# Side-chain replacements in a nanobody designed against Cupin

The target was Cupin, with this sequence: MDFPFLEEKVGNRLFLREFRENVDSDELIWHQDREDRIVTVVEANGWKLQMDNELPVLLKEGSVYSIPAYVYHRVIKGFGRLLVQVEKKT

The starting nanobody, numbered sequentially along its chain, was: QVKLEESGGGSVQAGGSLRLSCAASGHIRSTGTIGWFRQVPGKEREGVARILLALRVTWYADSVRDRFTISQDNAKNTVYLQMNSLKLEDTAIYYCTLSRSWFIRDPDDIDVWGQGTQVTVSS

Modelled complex:
């Protein structure tokens, strides 16, 4: 189980996910998901989200980001941990 | 530096209720997790319940689910553990805890421990 994050289900279709401070950036690969996702940022310092064919955007604490199903994306490592809530839609 | 002080412990008959309080002195980050561990003498401390302050997401050990409720009073910087339908097996020292991480595997993941408050359930 070599996922670059810890994850726990905390509600119906709701998950808490933590990328540790010491995660290896090489593990933060481009990927796609089978479901739409709503990501709420709980803690982030300099972490970024990059959607396919777009420039990276800074993840801000308290902000919400939508990731459509089947769109390639990745996170780019910042400082400290990245803690998010993920809601998996439909 | 944050300090945690528990209150509300005591003796109660099985089937009864108690409410524990955990007062925090100092600033607690909204990204932090406050919770409760308990310890029966001769056994390891075990997690009972926790709450992520930013989202008010909660977790409960299976042994207490549906009987215990963790909640927060933002106005008083206090976290509560409502314990209903108490059983003999709930007898333990209850510790309020603070961790920077939601993902708590064992007691070593806890950053701050309270002094503990005794809960005794009798038949």
């Amino acid at each position: 189980m070599d996922f670059p994050f810890l994850e726990e289900k905390v509600g119906n279709r709701l998950f808490l996910r933590e990328f540790r401070e010491n995660v290896d950036s090489d593990e933060l690969i481009w990927h796609q998901d089978r479901e739409d996702r709503i990501v709420t940022v709980v803690e982030a310092n300099g972490w970024k989200l990059q959607m396919d064919n777009e420039l990276p955007v800074l993840l801000k604490e308290g902000s919400v980001y939508s990731i459509p199903a089947y769109v390639y994306h990745r996170v780019i490592k910042g400082f400290g941990r990245l803690l998010v809530q993920v809601e998996k839609k439909t | 530096q944050v300090k945690l002080e528990e209150s509300g412990g005591g003796s109660v008959q099985a089937g009864g209720s108690l409410r524990l309080s955990c007062a925090a002195s100092g600033h607690i980050r909204s990204t932090g997790t406050i919770g409760w561990f308990r310890q029966v003498p001769g056994k390891e401390r075990e997690g009972v319940a926790r709450i992520l302050l930013a989202l008010r997401v909660t977790w409960y050990a299976d042994s207490v689910r549906d009987r215990f409720t963790i909640s927060q009073d933002n106005a008083k910087n206090t976290v509560y553990l409502q314990m209903n339908s108490l059983k003999l097996e709930d007898t333990a020292i209850y510790y309020c805890t603070l961790s920077r991480s939601w993902f708590i595997r064992d007691p070593d993941d806890i950053d701050v421990w309270g002094q503990g408050t005794q809960v005794t359930v009798s038949s």

Every structure and outcome here is a computed prediction, with no binding measurements behind it.

## F103V

The first variant carried F103V in the binder's CDR3, where phenylalanine lay across target residues L6, E7, E8, L16, R17 and E18. It scored below the starting design, which remained the template, meaning the best design so far. The variant could not be placed reliably on the target, perhaps because valine covered too little of these strands.

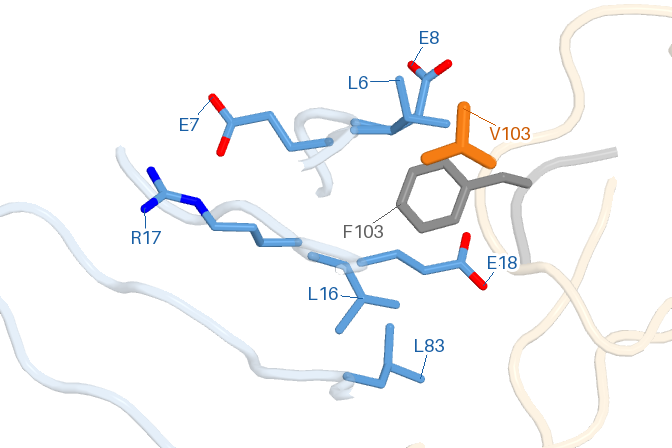
F103V, with the old side chain in gray, the new one in orange, and target residues including L6, E8, L16 and E18 in blue. Here and below, any dashes link polar atoms that lie close in one sampled model; the text follows the consensus of the predictions, so the two can differ.

## T31W

In CDR1, T31W replaced a threonine that rested against target V42 and E43, hydrogen-bonded to E43 and made a backbone hydrogen bond with R81. The replacement was predicted to weaken binding greatly and was dropped. No dependable complex emerged, but tryptophan was probably too bulky for a site that suited a small polar residue.

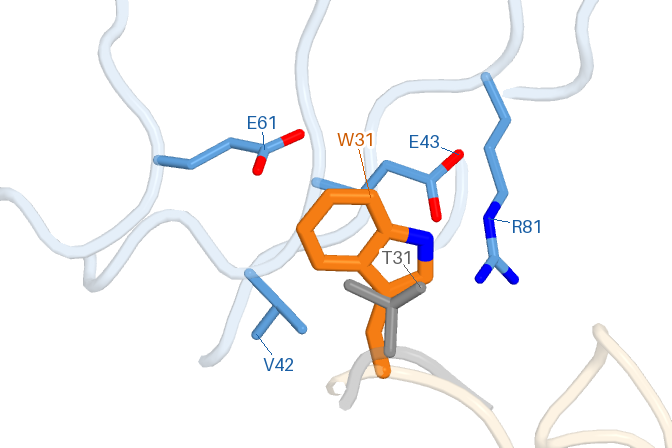
T31W, laid onto the template's pose beside target V42, E43, E61 and R81.

## F103L

Back in CDR3, F103L put leucine in place of the ring covering the target strands around L6 and L16. This variant scored far below the template. Its binding arrangement was uncertain, though the result suggested that hydrophobicity alone could not substitute for a flat aromatic face.

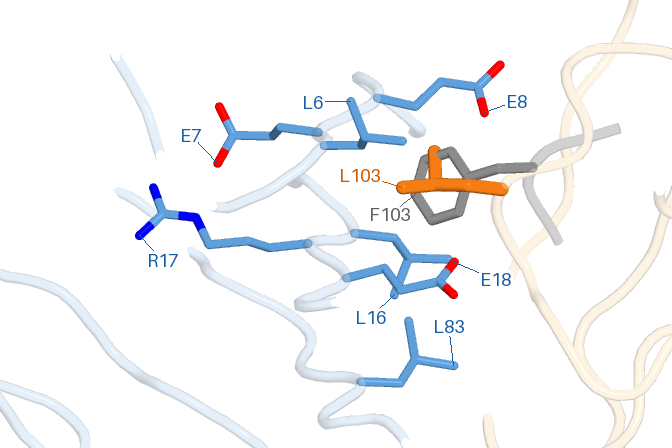
F103L among target L6, E7, E8, L16 and E18.

## V57F

V57F enlarged a CDR2 valine that touched target V10. The variant was expected to be a weaker binder, so valine stayed. The new contacts could not be established, although a rigid ring may have crowded a spot that valine already filled.

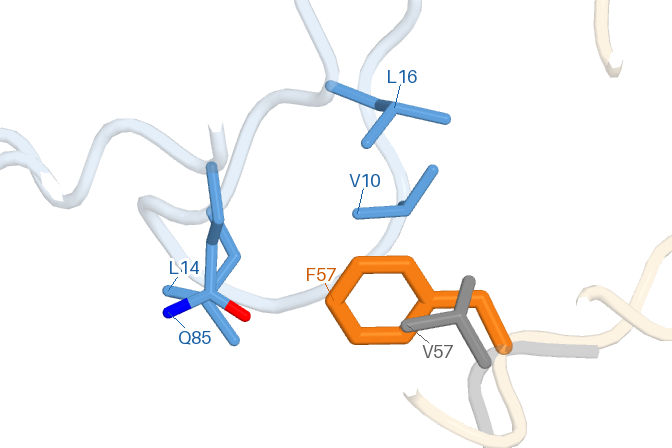
V57F near target V10, L14, L16 and Q85.

## L55F

Nearby in CDR2, L55F replaced the leucine nestled against target V42 and Q85. This was predicted to be very harmful, and leucine was retained. There was no trustworthy structure to inspect, but phenylalanine was plausibly the wrong size or shape for that space.

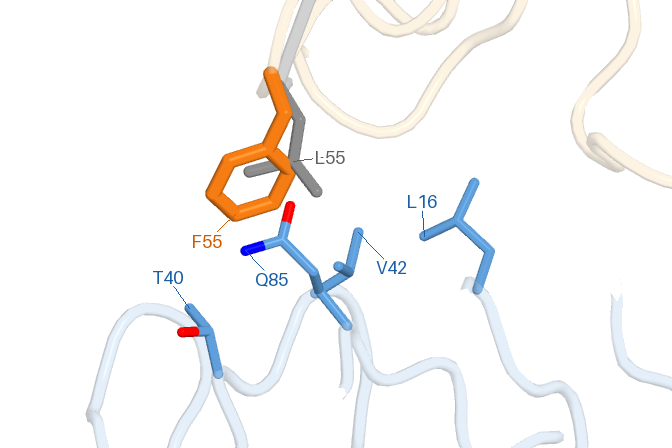
L55F with target L16, T40, V42 and Q85.

## F103R

The binder's F103 touched target glutamates E7, E8 and E18 as well as leucines, and F103R introduced a positive charge there. The variant scored far below the template and had no well-defined placement. Any attraction to the glutamates apparently failed to repay the loss of the ring's packing.

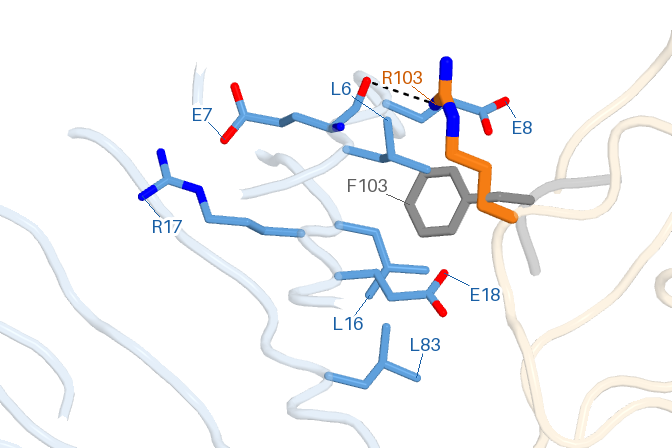
F103R beside target L6, E7, E8, L16 and E18.

## F103I

F103I exchanged the same ring, spanning target L6 to E8 and L16 to E18, for isoleucine. It was predicted to weaken binding sharply, and the starting design remained the template. Again the geometry was unresolved. Every replacement here pointed to a need for the aromatic ring, although nothing explained why valine cost the least.

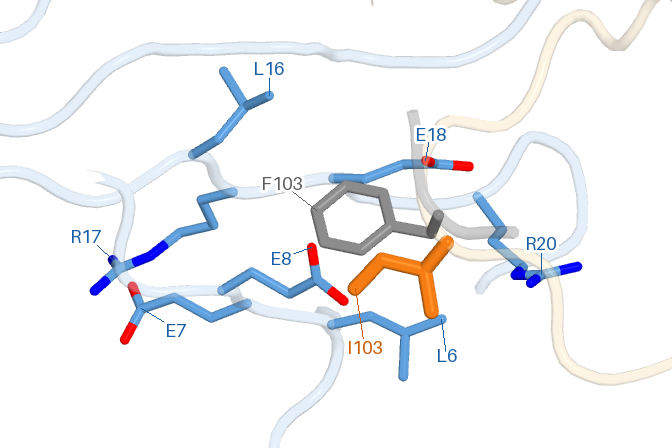
F103I with target L6, E8, L16, E18 and R20.

## G32R

G32R added a long, charged side chain in CDR1, where glycine had made no consistent contact with the target. The replacement was predicted to be helpful, and this variant became the template. The arginine formed a salt bridge with target E43, which presumably outweighed both its closeness to the positive target R81 and the loss of binder F103's contact with target L16.

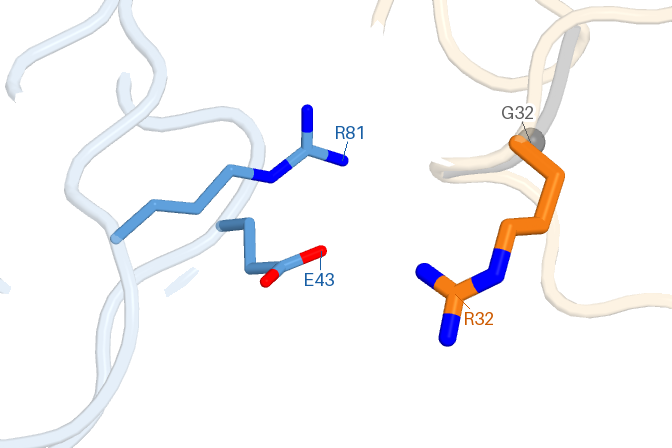
G32R near target E43 and R81.

## L52S and W102V

This variant combined L52S in CDR2 with W102V in CDR3. The leucine had touched target L16, while the tryptophan had covered V10 and L16 and hydrogen-bonded to E8. The pair scored far below the template and was discarded. No reliable complex was obtained. Removing so much nonpolar surface around target L16 was a likely cause, but neither replacement could be blamed alone.

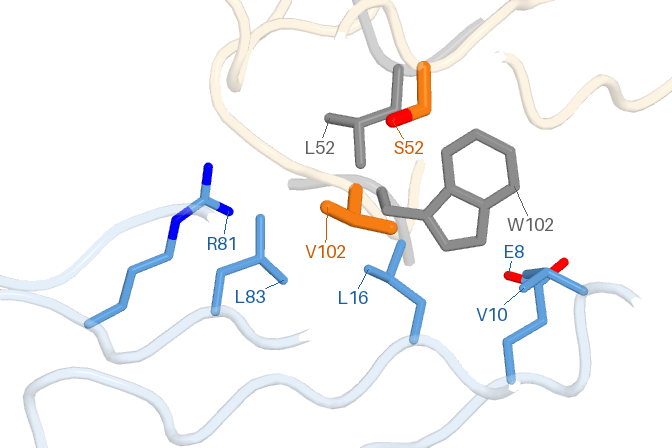
L52S and W102V with target E8, V10, L16 and L83.

## S101Y

In CDR3, S101Y replaced a serine that hydrogen-bonded to target E18. The variant was expected to be a stronger binder and became the template. Tyrosine lay against target E18, R20 and E21 and hydrogen-bonded to E21. Backbone hydrogen bonds also appeared from binder W102 to target E18, and from binder F103 to target E18 and R20, suggesting that the ring helped seat the loop.

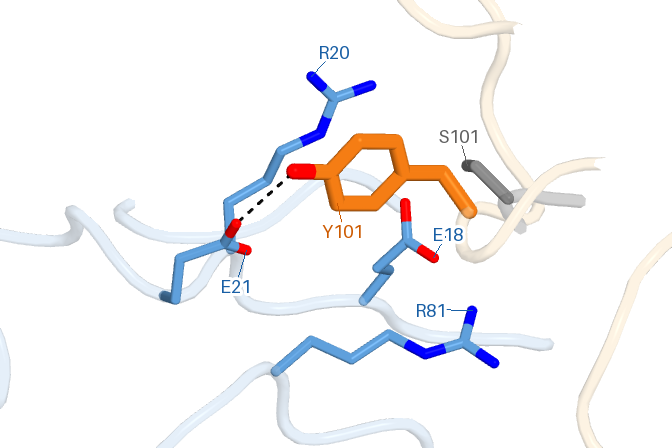
S101Y among target E18, R20, E21 and R81.

## R32N, L55V, Y101S and I104A

Next came R32N, L55V, Y101S and I104A together. Binder R32 had paired with target E43, L55 had touched V42 and Q85, and Y101 had engaged E18, R20 and E21, while I104 in CDR3 had no regular partner. The variant scored below the template and was set aside. In the binder, V55 kept the leucine's contacts, but N32 and A104 made no lasting ones and S101 only grazed the target. Losing the salt bridge, the ring's packing and backbone hydrogen bonds to target E18 may all have contributed.

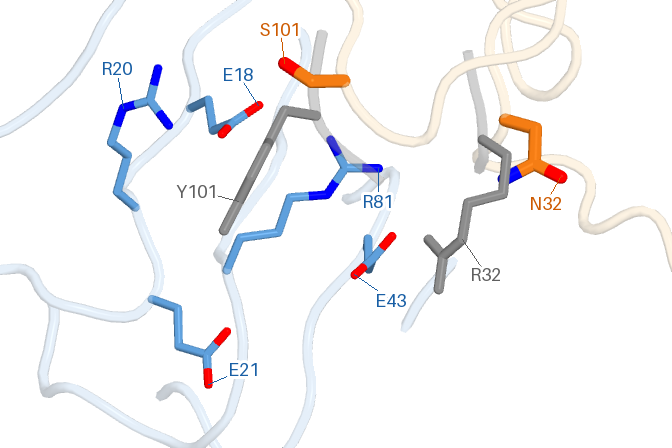
R32N and Y101S with target E18, R20, E21, E43 and R81.

## L55S, R100W, Y101H and D109S

Another variant combined L55S, R100W, Y101H and D109S. Binder L55 and Y101 had the contacts just described. In CDR3, R100 had a salt bridge with target E21 and a backbone hydrogen bond with R81, and D109 had a salt bridge with target R20. The set was predicted to be very harmful and was not kept. With no credible placement, the likely costs of lost packing and lost charge pairs could not be separated.

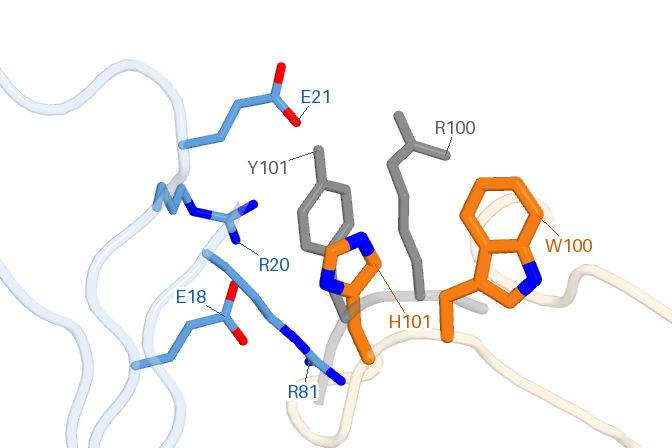
R100W and Y101H beside target E18, R20, E21 and R81.

## D109W

D109W changed only the binder aspartate that paired with target R20. This variant was expected to be a much weaker binder, so aspartate stayed. Tryptophan still leaned on R20, but that contact seemed a poor substitute for an opposite charge.

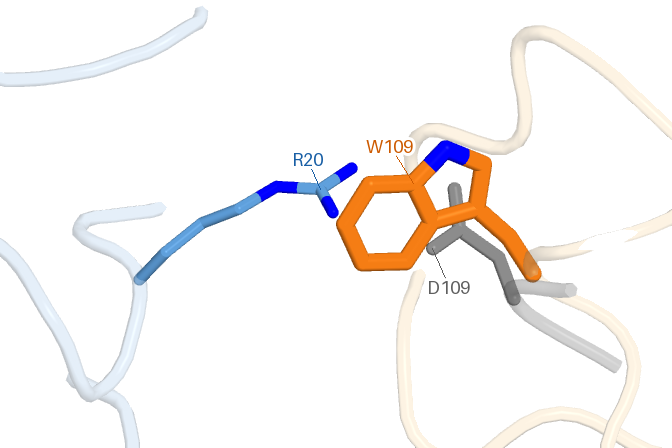
D109W next to target R20.

## W102L

W102L replaced the binder tryptophan that now touched target L16, hydrogen-bonded to E8 and made a backbone hydrogen bond with E18. It scored below the template, which was unchanged. Leucine touched target L16 and L83 and kept the backbone bond, but lost the bond to E8. That loss probably mattered, as may a rearrangement in CDR2, where binder L52 left target L16 and binder L55 moved onto it from V42 and Q85.

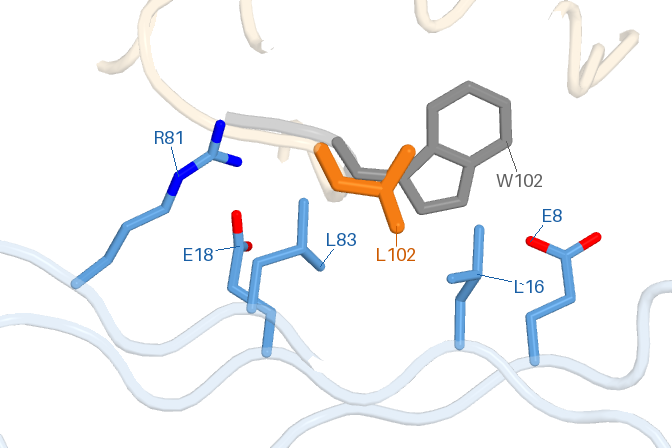
W102L with target E8, L16, E18 and L83.

## Y101I

Y101I put isoleucine where the binder's tyrosine had lain along target E18, R20 and E21. It was predicted to weaken binding greatly and was rejected. Isoleucine only brushed target E18, R20 and R81, and binder D109 lost its salt bridge with R20. The position appeared to need tyrosine's reach, and perhaps its hydroxyl.

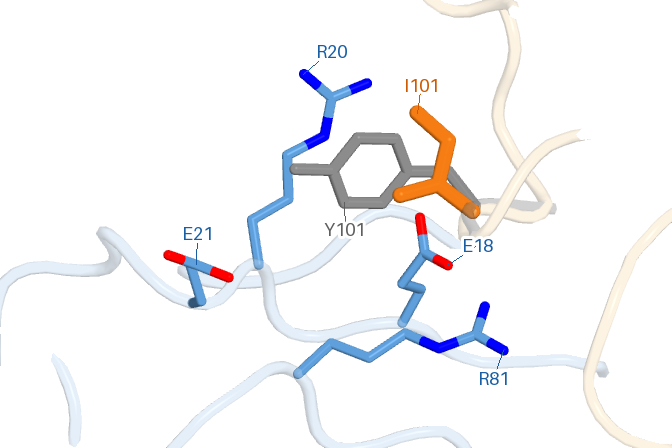
Y101I near target E18, R20, E21 and R81.

## R100Y and W102Y

R100Y and W102Y placed tyrosines on both sides of binder Y101. The arginine had engaged target E21 and R81, and the tryptophan target E8, L16 and E18. Together they were predicted to strengthen binding, and both entered the template. Binder Y100 gave up the E21 salt bridge but lay against target R81 and hydrogen-bonded to its backbone, and Y101 also gained contact with R81. Binder Y102 preserved the tryptophan's interactions while adding packing against target E8. A closer fit around R81 and E8 may explain the gain, though neither replacement was tested alone.

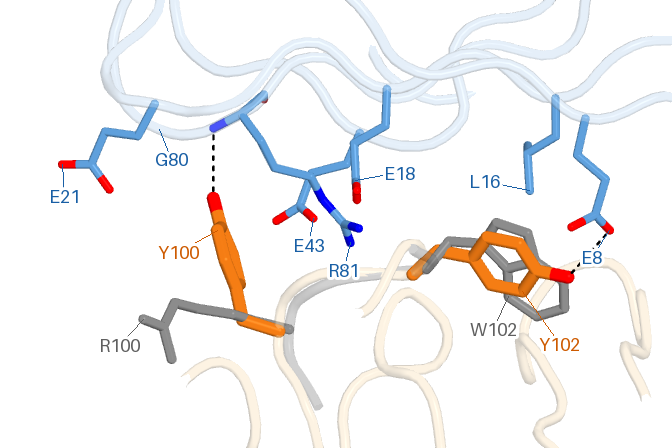
R100Y and W102Y with target E8, L16, E18, E21 and R81.

## R105Q, D106S, P107E and D108S

Further along CDR3, R105Q, D106S, P107E and D108S rewrote a stretch in which only R105 had consistently touched the target, at L6. The variant scored above the template and replaced it. Binder Q105 kept the L6 contact and also reached target R20, forming a hydrogen bond, while the other new residues found no steady partners. A neutral amide plausibly suited R20 better than another positive charge, although altered loop shape or charge could also have helped.

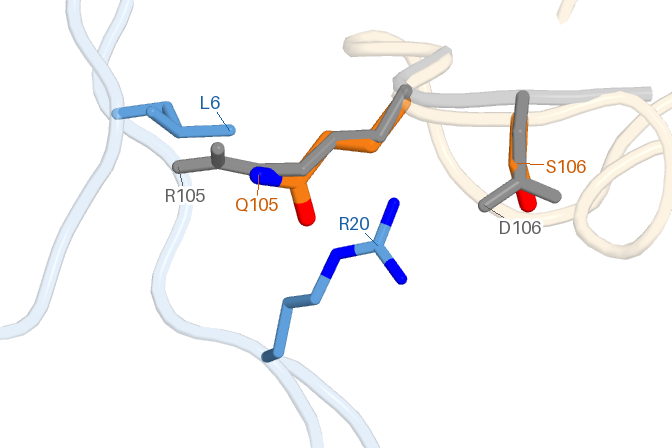
R105Q and D106S with target L6 and R20.

## The replacements carried forward

The best design combined G32R, R100Y, S101Y, W102Y, R105Q, D106S, P107E and D108S. It scored far above the starting nanobody, with a confidently predicted interface.

Its sequence was: QVKLEESGGGSVQAGGSLRLSCAASGHIRSTRTIGWFRQVPGKEREGVARILLALRVTWYADSVRDRFTISQDNAKNTVYLQMNSLKLEDTAIYYCTLSYYYFIQSESDIDVWGQGTQVTVSS

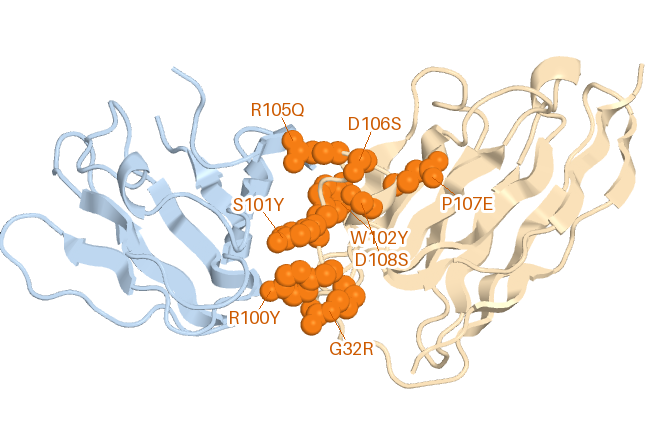
The final complex, with the target in pale blue, the binder in pale orange, and side chains that differ from the start as orange spheres.

The predictions favored an aromatic CDR3 core, held to the target by backbone hydrogen bonds. Binder position 103 called for phenylalanine across the strands bearing target L6 and L16, and position 101 for tyrosine along target E18 to E21. Position 102 suited a ring able to hydrogen-bond to target E8, with tyrosine favored there jointly with tyrosine at 100, against target R81.

Around that core, they favored complementary polar groups: arginine at binder position 32 for target E43, aspartate at 109 for target R20 and, less certainly, glutamine at 105. Binder R29 and R50 also formed salt bridges with target glutamates, but were never varied. Modest side chains suited the remaining contacts, namely binder T31, L52, L55 and V57.

The changes to avoid in the binder were bulky rings at 31, 55, 57 and 109, and nonaromatic residues at 101 through 103, whether hydrophobic or, at 103, opposite in charge to the nearby glutamates.